Substitutions in a nanobody against Burkholderiales DnaJ

The surface this nanobody covers runs across several strands, along one face of a helix and out to a glycine- and proline-rich tail. It belongs to the molecular chaperone DnaJ from Burkholderiales, and the sequence used may be a single domain of that protein. No binder here has been made or tested, so all structures and binding effects are predictions.

Target sequence: MLLRLLTAAALMTSLAPARAASPMPYKTVSEALAALSAKDGAIKTEADGWITVTEPLEGLQWSFVPGSHGAYPSLVRRSIVRPPGEPARVEMATICEAPASACAALAQEFEAQNSRFEQYVRSRARKPPPGGAPAAP

Starting nanobody: QVQLVESGGGLVQAGDSLRLSCAASGRTFIAYALGWFRQAPGKERERVASISYDGSSTDYADSVKGRFTISRDNAKRTLYLQMNTLKPEDTAVYYCAASALFEPDYWGQGTQVTVSS

Predicted starting complex, target first:
Amino acid sequence: MLLRLLTAAALMTSLAPARAASPMPYKTVSEALAALSAKDGAIKTEADGWITVTEPLEGLQWSFVPGSHGAYPSLVRRSIVRPPGEPARVEMATICEAPASACAALAQEFEAQNSRFEQYVRSRARKPPPGGAPAAP
Amino acid sequence: QVQLVESGGGLVQAGDSLRLSCAASGRTFIAYALGWFRQAPGKERERVASISYDGSSTDYADSVKGRFTISRDNAKRTLYLQMNTLKPEDTAVYYCAASALFEPDYWGQGTQVTVSS
Repeated sequence: MLLRLLTAAALMTSLAPARAASPMPYKTVSEALAALSAKDGAIKTEADGWITVTEPLEGLQWSFVPGSHGAYPSLVRRSIVRPPGEPARVEMATICEAPASACAALAQEFEAQNSRFEQYVRSRARKPPPGGAPAAP
Repeated sequence: QVQLVESGGGLVQAGDSLRLSCAASGRTFIAYALGWFRQAPGKERERVASISYDGSSTDYADSVKGRFTISRDNAKRTLYLQMNTLKPEDTAVYYCAASALFEPDYWGQGTQVTVSS
């Protein structure tokens, strides 16, 4: 009985608000890029001047804006959170070293992307496509 | 974007082995978790096996455990499915799939595997 209750409590602990943002471990964009570029298990890719660092085991993706972007330099960290009994959501945190209006525009840009992705995930859960992909946990 | 092309399907007899391959082109291959799926006539599509980004974690449907092995070669941008001790119930179209954070899933066109008794 007690062990099963502790197991249930552990599951409820894993149910703690995953929506609460994890502390940002970096103070600057430059610091984050240097640390993440050197991190074991992180996957760095580049496209259209954007640098993306994915930490698959942590479920994190870091996006670094290109030098041509109005909010340069900035990063956005994202993860997927799946609270039990609730739809999956994107958790987002930023470091933005640009003027406030450019930072607000960057946030809106990513919020729109996040909303489209959340809709995709919900749609897939209701009507899996033919040959359904390996599901993320 | 990534493009996936399966190969290695065909007609074999029960008890035979077959290896499927899935070649990827486009974005960096190692950014994706990968899997094999199959759909038999008149049945819903099912997951056969999946493999993590670095290959460290694999998972299998109960119906194929011990007979099938998923693997990936990131240098060659190729996913494999080694199928041993094939049974008529393994007859299906086999699809490879790729998934990454914040991207839609990507699918191959499929390869037919037919196992005669």

Numbering is sequential along each chain and follows no antibody scheme. Every substitution is in the binder. Each mutant is built on the running best, initially the starting nanobody, and is dropped unless it improves on it.

L34->I/F102->V changes CDR1 and CDR3. L34 has no steady target contact, while F102 nestles among target Q61, R78, S79, I80, V90 and F117. The mutant's predicted affinity, set against the running best, comes out behind. No reliable pose emerges. Valine probably fills too little of the space between strands and helix, though the change at 34 may contribute.

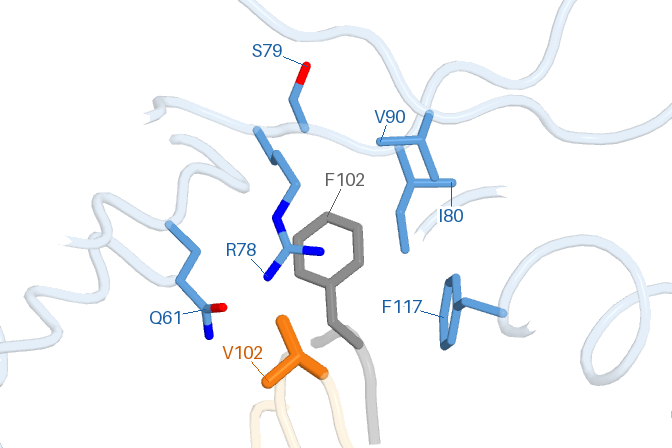
F102->V laid onto the earlier pose, with the old side chain gray, the new one orange and target Q61, R78, S79, I80, V90 and F117 blue. Dashes in these pictures mark polar contacts in a single prediction; a bond that most other predictions lack is treated as absent in the text.

I30->T/F102->W replaces CDR1's I30, which rests on target I43, and the same buried-looking phenylalanine. This variant is predicted to be a weaker binder than the running best, and its placement is uncertain. Threonine brings a hydroxyl to a nonpolar contact, and tryptophan may be too large for the phenylalanine's site. Either could be responsible.

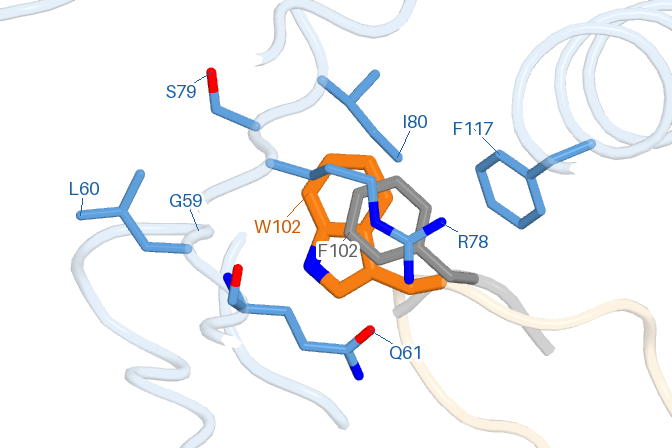
F102->W with target Q61, R78, S79, I80 and F117.

T28->Q/Y53->I alters T28 in CDR1, which touches target T45, and Y53 in CDR2, which lies against target I43 and P56. In our computational screen, the pair is predicted to weaken binding. The model settles on no clear complex. A branched isoleucine may be a poor replacement for a flat ring spanning those nonpolar side chains.

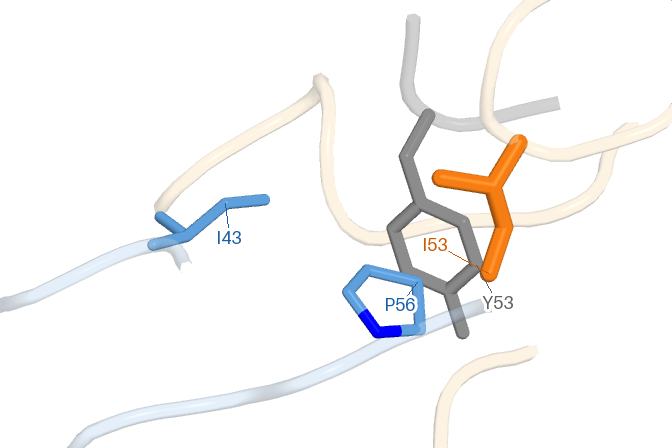
Y53->I with target I43 and P56.

T28->D/A100->L again changes the neighbor of target T45, along with a CDR3 alanine that makes no lasting contact. The prediction: a worse binder, with no dependable pose. Aspartate may be costly to shield from water beside T45, or leucine may crowd CDR3 from within.

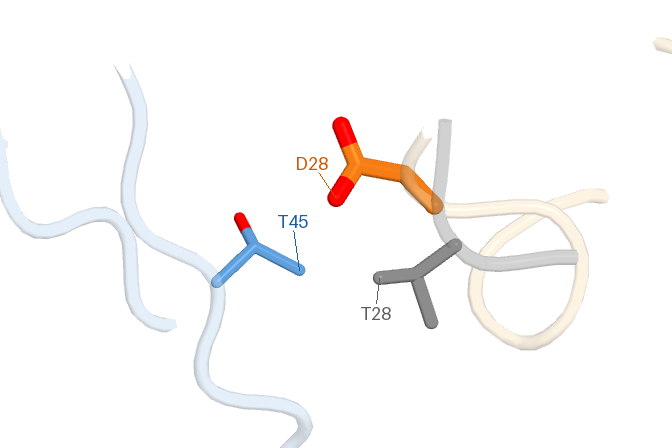
T28->D laid onto the earlier pose, with target T45.

I30->D/F102->R puts charges in place of the residues touching target I43 and the site around target I80, V90 and F117. Modelled affinity falls behind the running best, and the binder has no well-defined position. Both contacts are substantially hydrophobic, so burying charge there is a likely penalty.

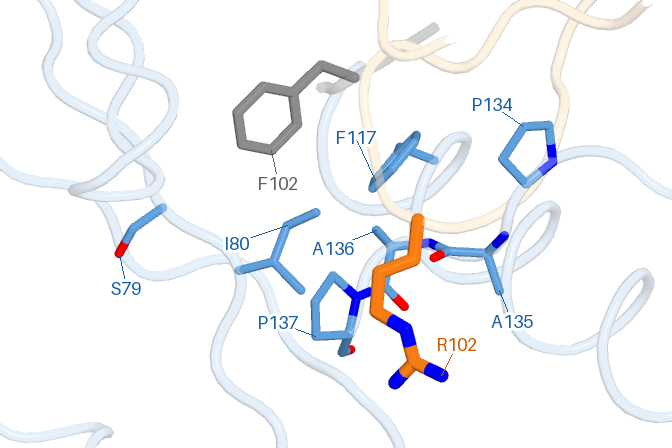
F102->R laid onto the earlier pose, with target S79, I80, F117 and P134 to P137.

L101->I/E103->P changes the CDR3 residues flanking F102. L101 sits against target G59 and L60, and E103 only grazes target F117 and Y120. The variant is expected to bind more weakly than the running best. No trustworthy pose is found. Proline and a beta-branched isoleucine both restrict the backbone, which could prevent the loop from presenting F102.

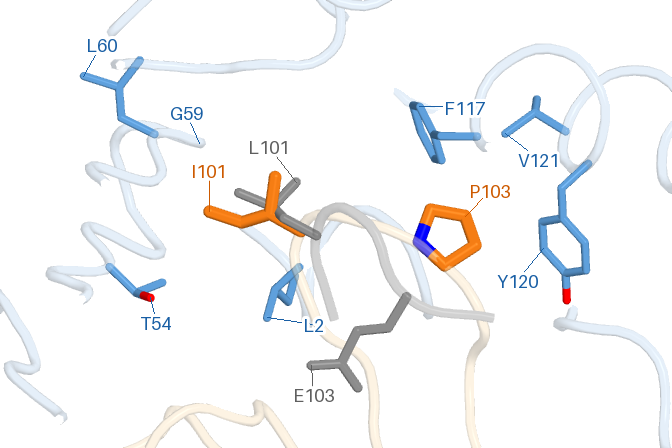
L101->I/E103->P with target T54, G59, L60, F117 and Y120.

A97->P/P104->N adds a proline at the base of CDR3, where A97 has no steady contact, and removes the one leaning on target Y120. The screen predicts weakened binding and leaves the complex unresolved. Asparagine gives up a favorable proline-aromatic contact, and either substitution might reshape the loop.

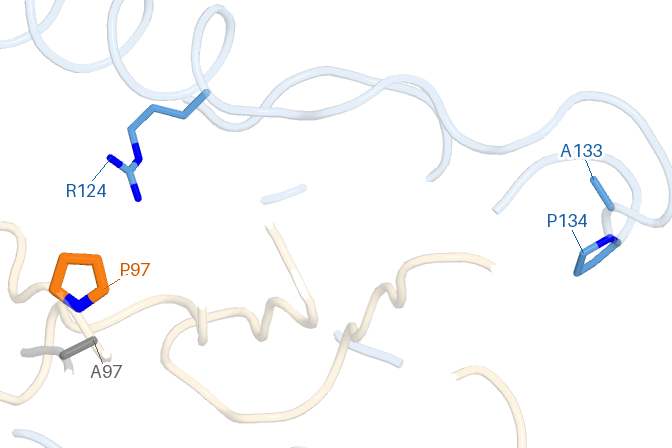
A97->P with target R124, A133 and P134.

T28->K/Y53->A returns to the binder residues that meet target T45 and target I43 and P56. The computed result: a worse binder, without a convincing pose. Alanine is probably too short to cover what tyrosine covers, though the new charge at 28 cannot be ruled out as a cause.

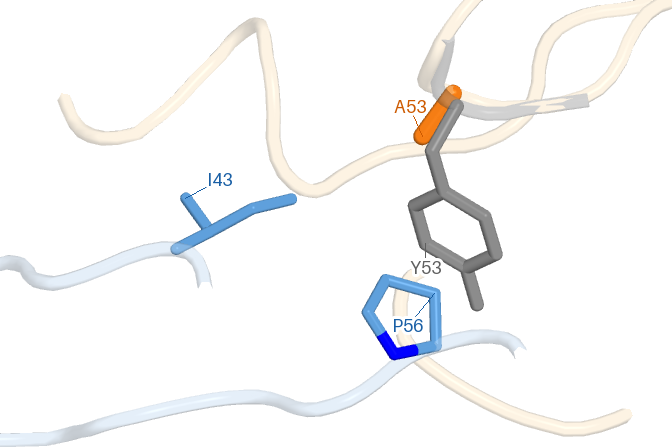
Y53->A laid onto the earlier pose, with target I43 and P56.

L34->G/D105->E pairs the inward CDR1 position, which has no steady target contact, with a CDR3 aspartate. D105 hydrogen-bonds to target Y120, including through a backbone interaction, and forms a salt bridge with target R124. Predicted affinity trails the running best, and the pose is uncertain. Glutamate keeps the charge but may overshoot these partners, while glycine could leave a cavity in the nanobody's core.

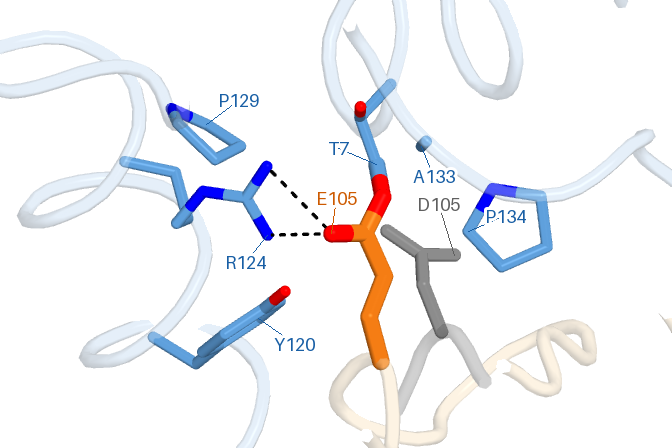
D105->E with target Y120, R124, P129, A133 and P134.

G35->Q/D105->E lengthens the same partner of target Y120 and R124, now with a change at a CDR1 glycine that makes no regular contact. This too is modelled as a weaker binder, with no settled placement. The repeat casts suspicion on glutamate, but glutamine may not fit at 35, so D105->E remains unisolated.

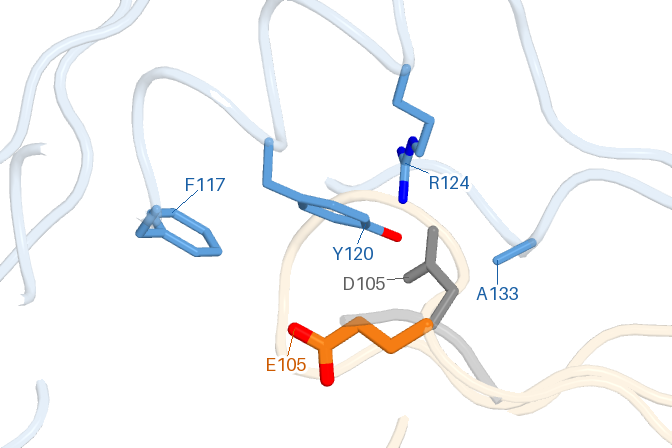
D105->E laid onto the earlier pose, with target F117, Y120, R124 and A133.

F102->I/E103->L replaces the ring held between the target's strands and helix, and the glutamate that brushes target F117 and Y120. The screen predicts a loss of binding strength and gives no reliable complex. Valine, tryptophan, arginine and isoleucine at 102 all appear in losing mutants. Each comes with another substitution, but together they suggest that the site needs phenylalanine's size and flat shape.

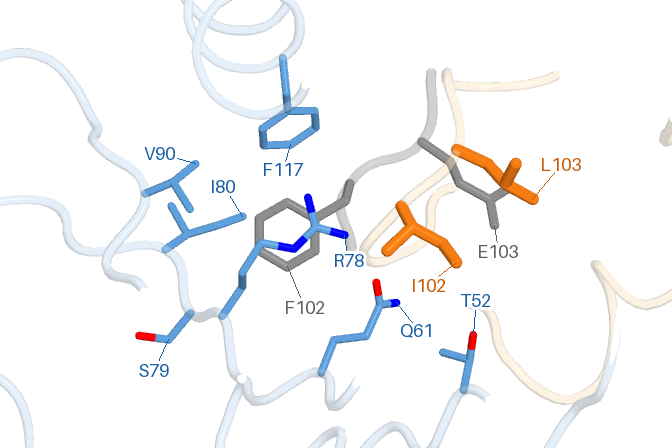
F102->I/E103->L with target Q61, R78, S79, I80, V90 and F117.

A33->S/S99->R changes small residues in CDR1 and CDR3, neither in steady contact with the target. The prediction: a better binder, which becomes the running best. The pose shifts, S33 lightly touches target A135, A136 and P137, and R99 lies against target R124 and P137. Added contact with the tail may explain the gain, apparently outweighing the closeness of the two positive arginines. The credit cannot be divided between the substitutions.

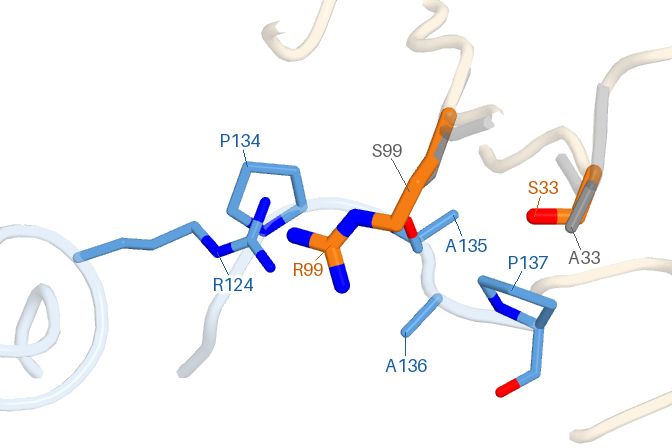
A33->S/S99->R with target R124 and P134 to P137.

A97->I/R99->F is built on that design, in which A97 now touches target P134 and R99 meets target R124 and P137. Its predicted affinity comes out far behind the running best, and no clear pose survives. Removing the like-charge pairing is evidently not enough to help this mutant. Isoleucine may crowd P134, or a rigid ring may follow the tail less well than a flexible arginine.

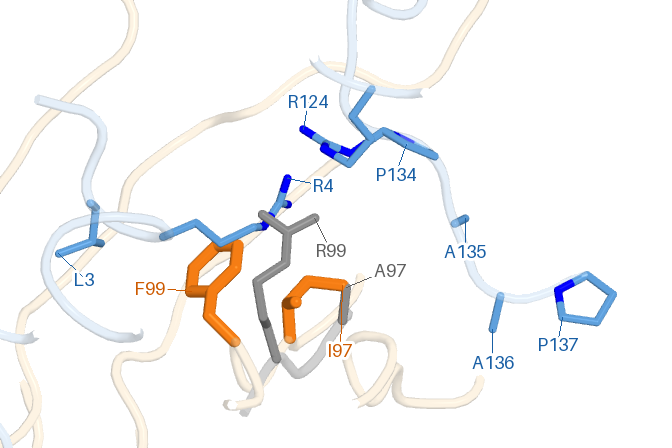
A97->I/R99->F with target R124 and P134 to P137.

L34->Y/E103->Y introduces tyrosines at a position with no steady contact and at one that just skims target F117 and Y120. The variant is computed to be a much weaker binder than the running best. Its placement is unreliable. Since the old residues offer the target so little, the contacts do not explain the loss, and a disturbed core or CDR3 shape is only a guess.

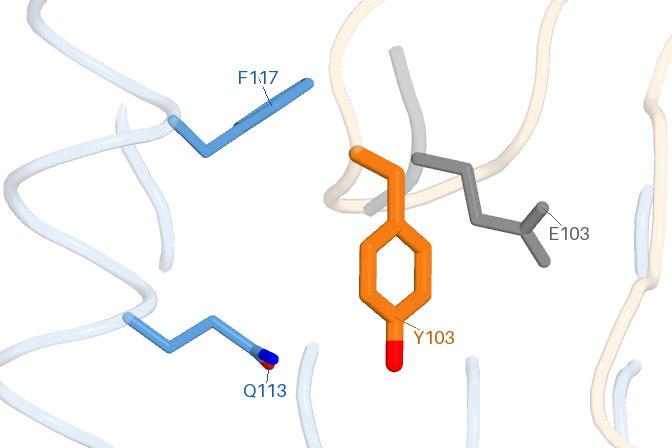
E103->Y with target Q113 and F117.

Y53->S/P104->D replaces the tyrosine on target I43 and P56 and the proline on target Y120. In the screen, this is predicted to weaken binding greatly, leaving no credible pose. Small polar side chains take over both ring contacts, probably at the cost of hydrophobic burial. This agrees with the earlier losses involving 53 and 104.

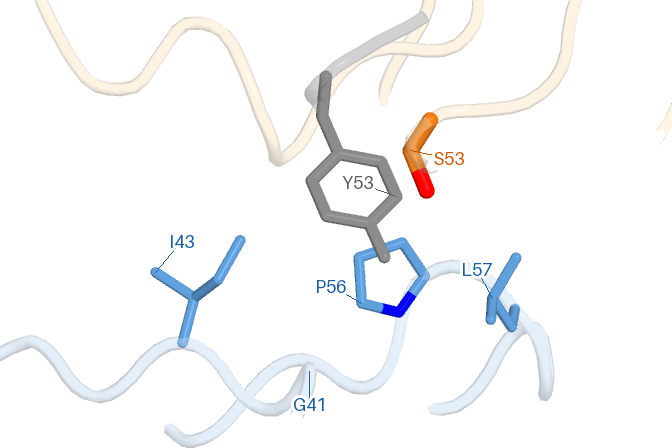
Y53->S with target G41, I43, P56 and L57.

T28->M/L101->W changes the residue on target T45 and the leucine that, in the current pose, touches only target G59. The modelled outcome: a better binder, and both substitutions join the running best. The pose shifts again. M28 reaches target T52 as well as T45, and W101 spreads over target T54, P56, G59 and Q61. Broader packing on the strands is a plausible reason. Methionine offers a nonpolar reach that glutamine, aspartate and lysine do not, and tryptophan covers more than isoleucine can, although neither is tested alone.

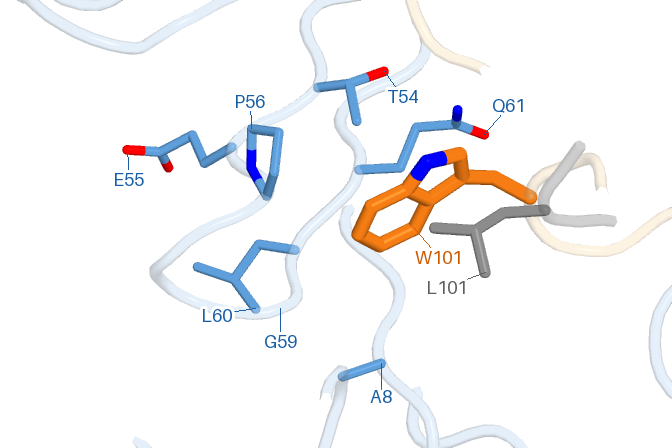
L101->W with target T54, E55, P56, G59, L60 and Q61.

I30->V/A31->T adjusts adjacent CDR1 residues. I30 now touches target I43 and T45, and A31 touches target I43 and T54. Predicted affinity comes out far ahead of the running best, and both substitutions are kept. V30 retains only I43, while T31 has the same partners as alanine, so the contacts do not account for so large a gain. Trimming one side chain and enlarging the next may seat the loop more snugly, with valine staying nonpolar where threonine and aspartate at 30 do not.

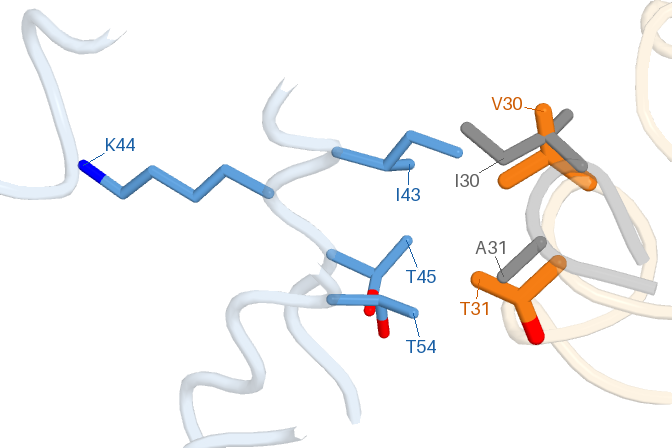
I30->V/A31->T with target I43, K44, T45 and T54.

The best design overall carries T28->M/I30->V/A31->T/A33->S/S99->R/L101->W. It is predicted to bind far better than the starting nanobody, and its interface is modelled with confidence.

Final nanobody: QVQLVESGGGLVQAGDSLRLSCAASGRMFVTYSLGWFRQAPGKERERVASISYDGSSTDYADSVKGRFTISRDNAKRTLYLQMNTLKPEDTAVYYCAARAWFEPDYWGQGTQVTVSS

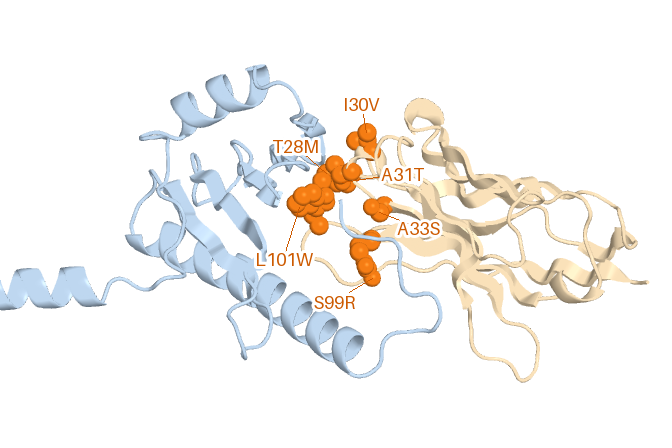
The final complex, with the target pale blue, the binder pale orange and the side chains that differ from the start as orange spheres.

Against this target, the predictions favor a CDR3 with phenylalanine at 102, among target Q61, R78, S79, I80, V90 and F117, and a broad aromatic at 101 over target T54, P56 and G59 to Q61. On the helix they favor binder P104 against target Y120, and the short acid D105 bonding to Y120 and R124. On the strands around target I43, T45 and T52, they favor a long nonpolar residue at 28, compact branched ones at 30 and 31, and tyrosine at 53.

The target's tail appears to suit backbone hydrogen bonds and close packing. In the final model, binder S33 bonds to the backbone of target A135, binder R99 to that of P134 and binder R47 to that of G131, while binder F37 and the small A97 lie against P134.

The predictions disfavor mutants that put charge at 28, 30 or 102, remove the rings at 53, 102 or 104, lengthen D105, or disturb the loop-supporting positions 34, 35, 97, 100 and 103. Because every substitution is made as part of a pair, these preferences for individual positions remain inferences.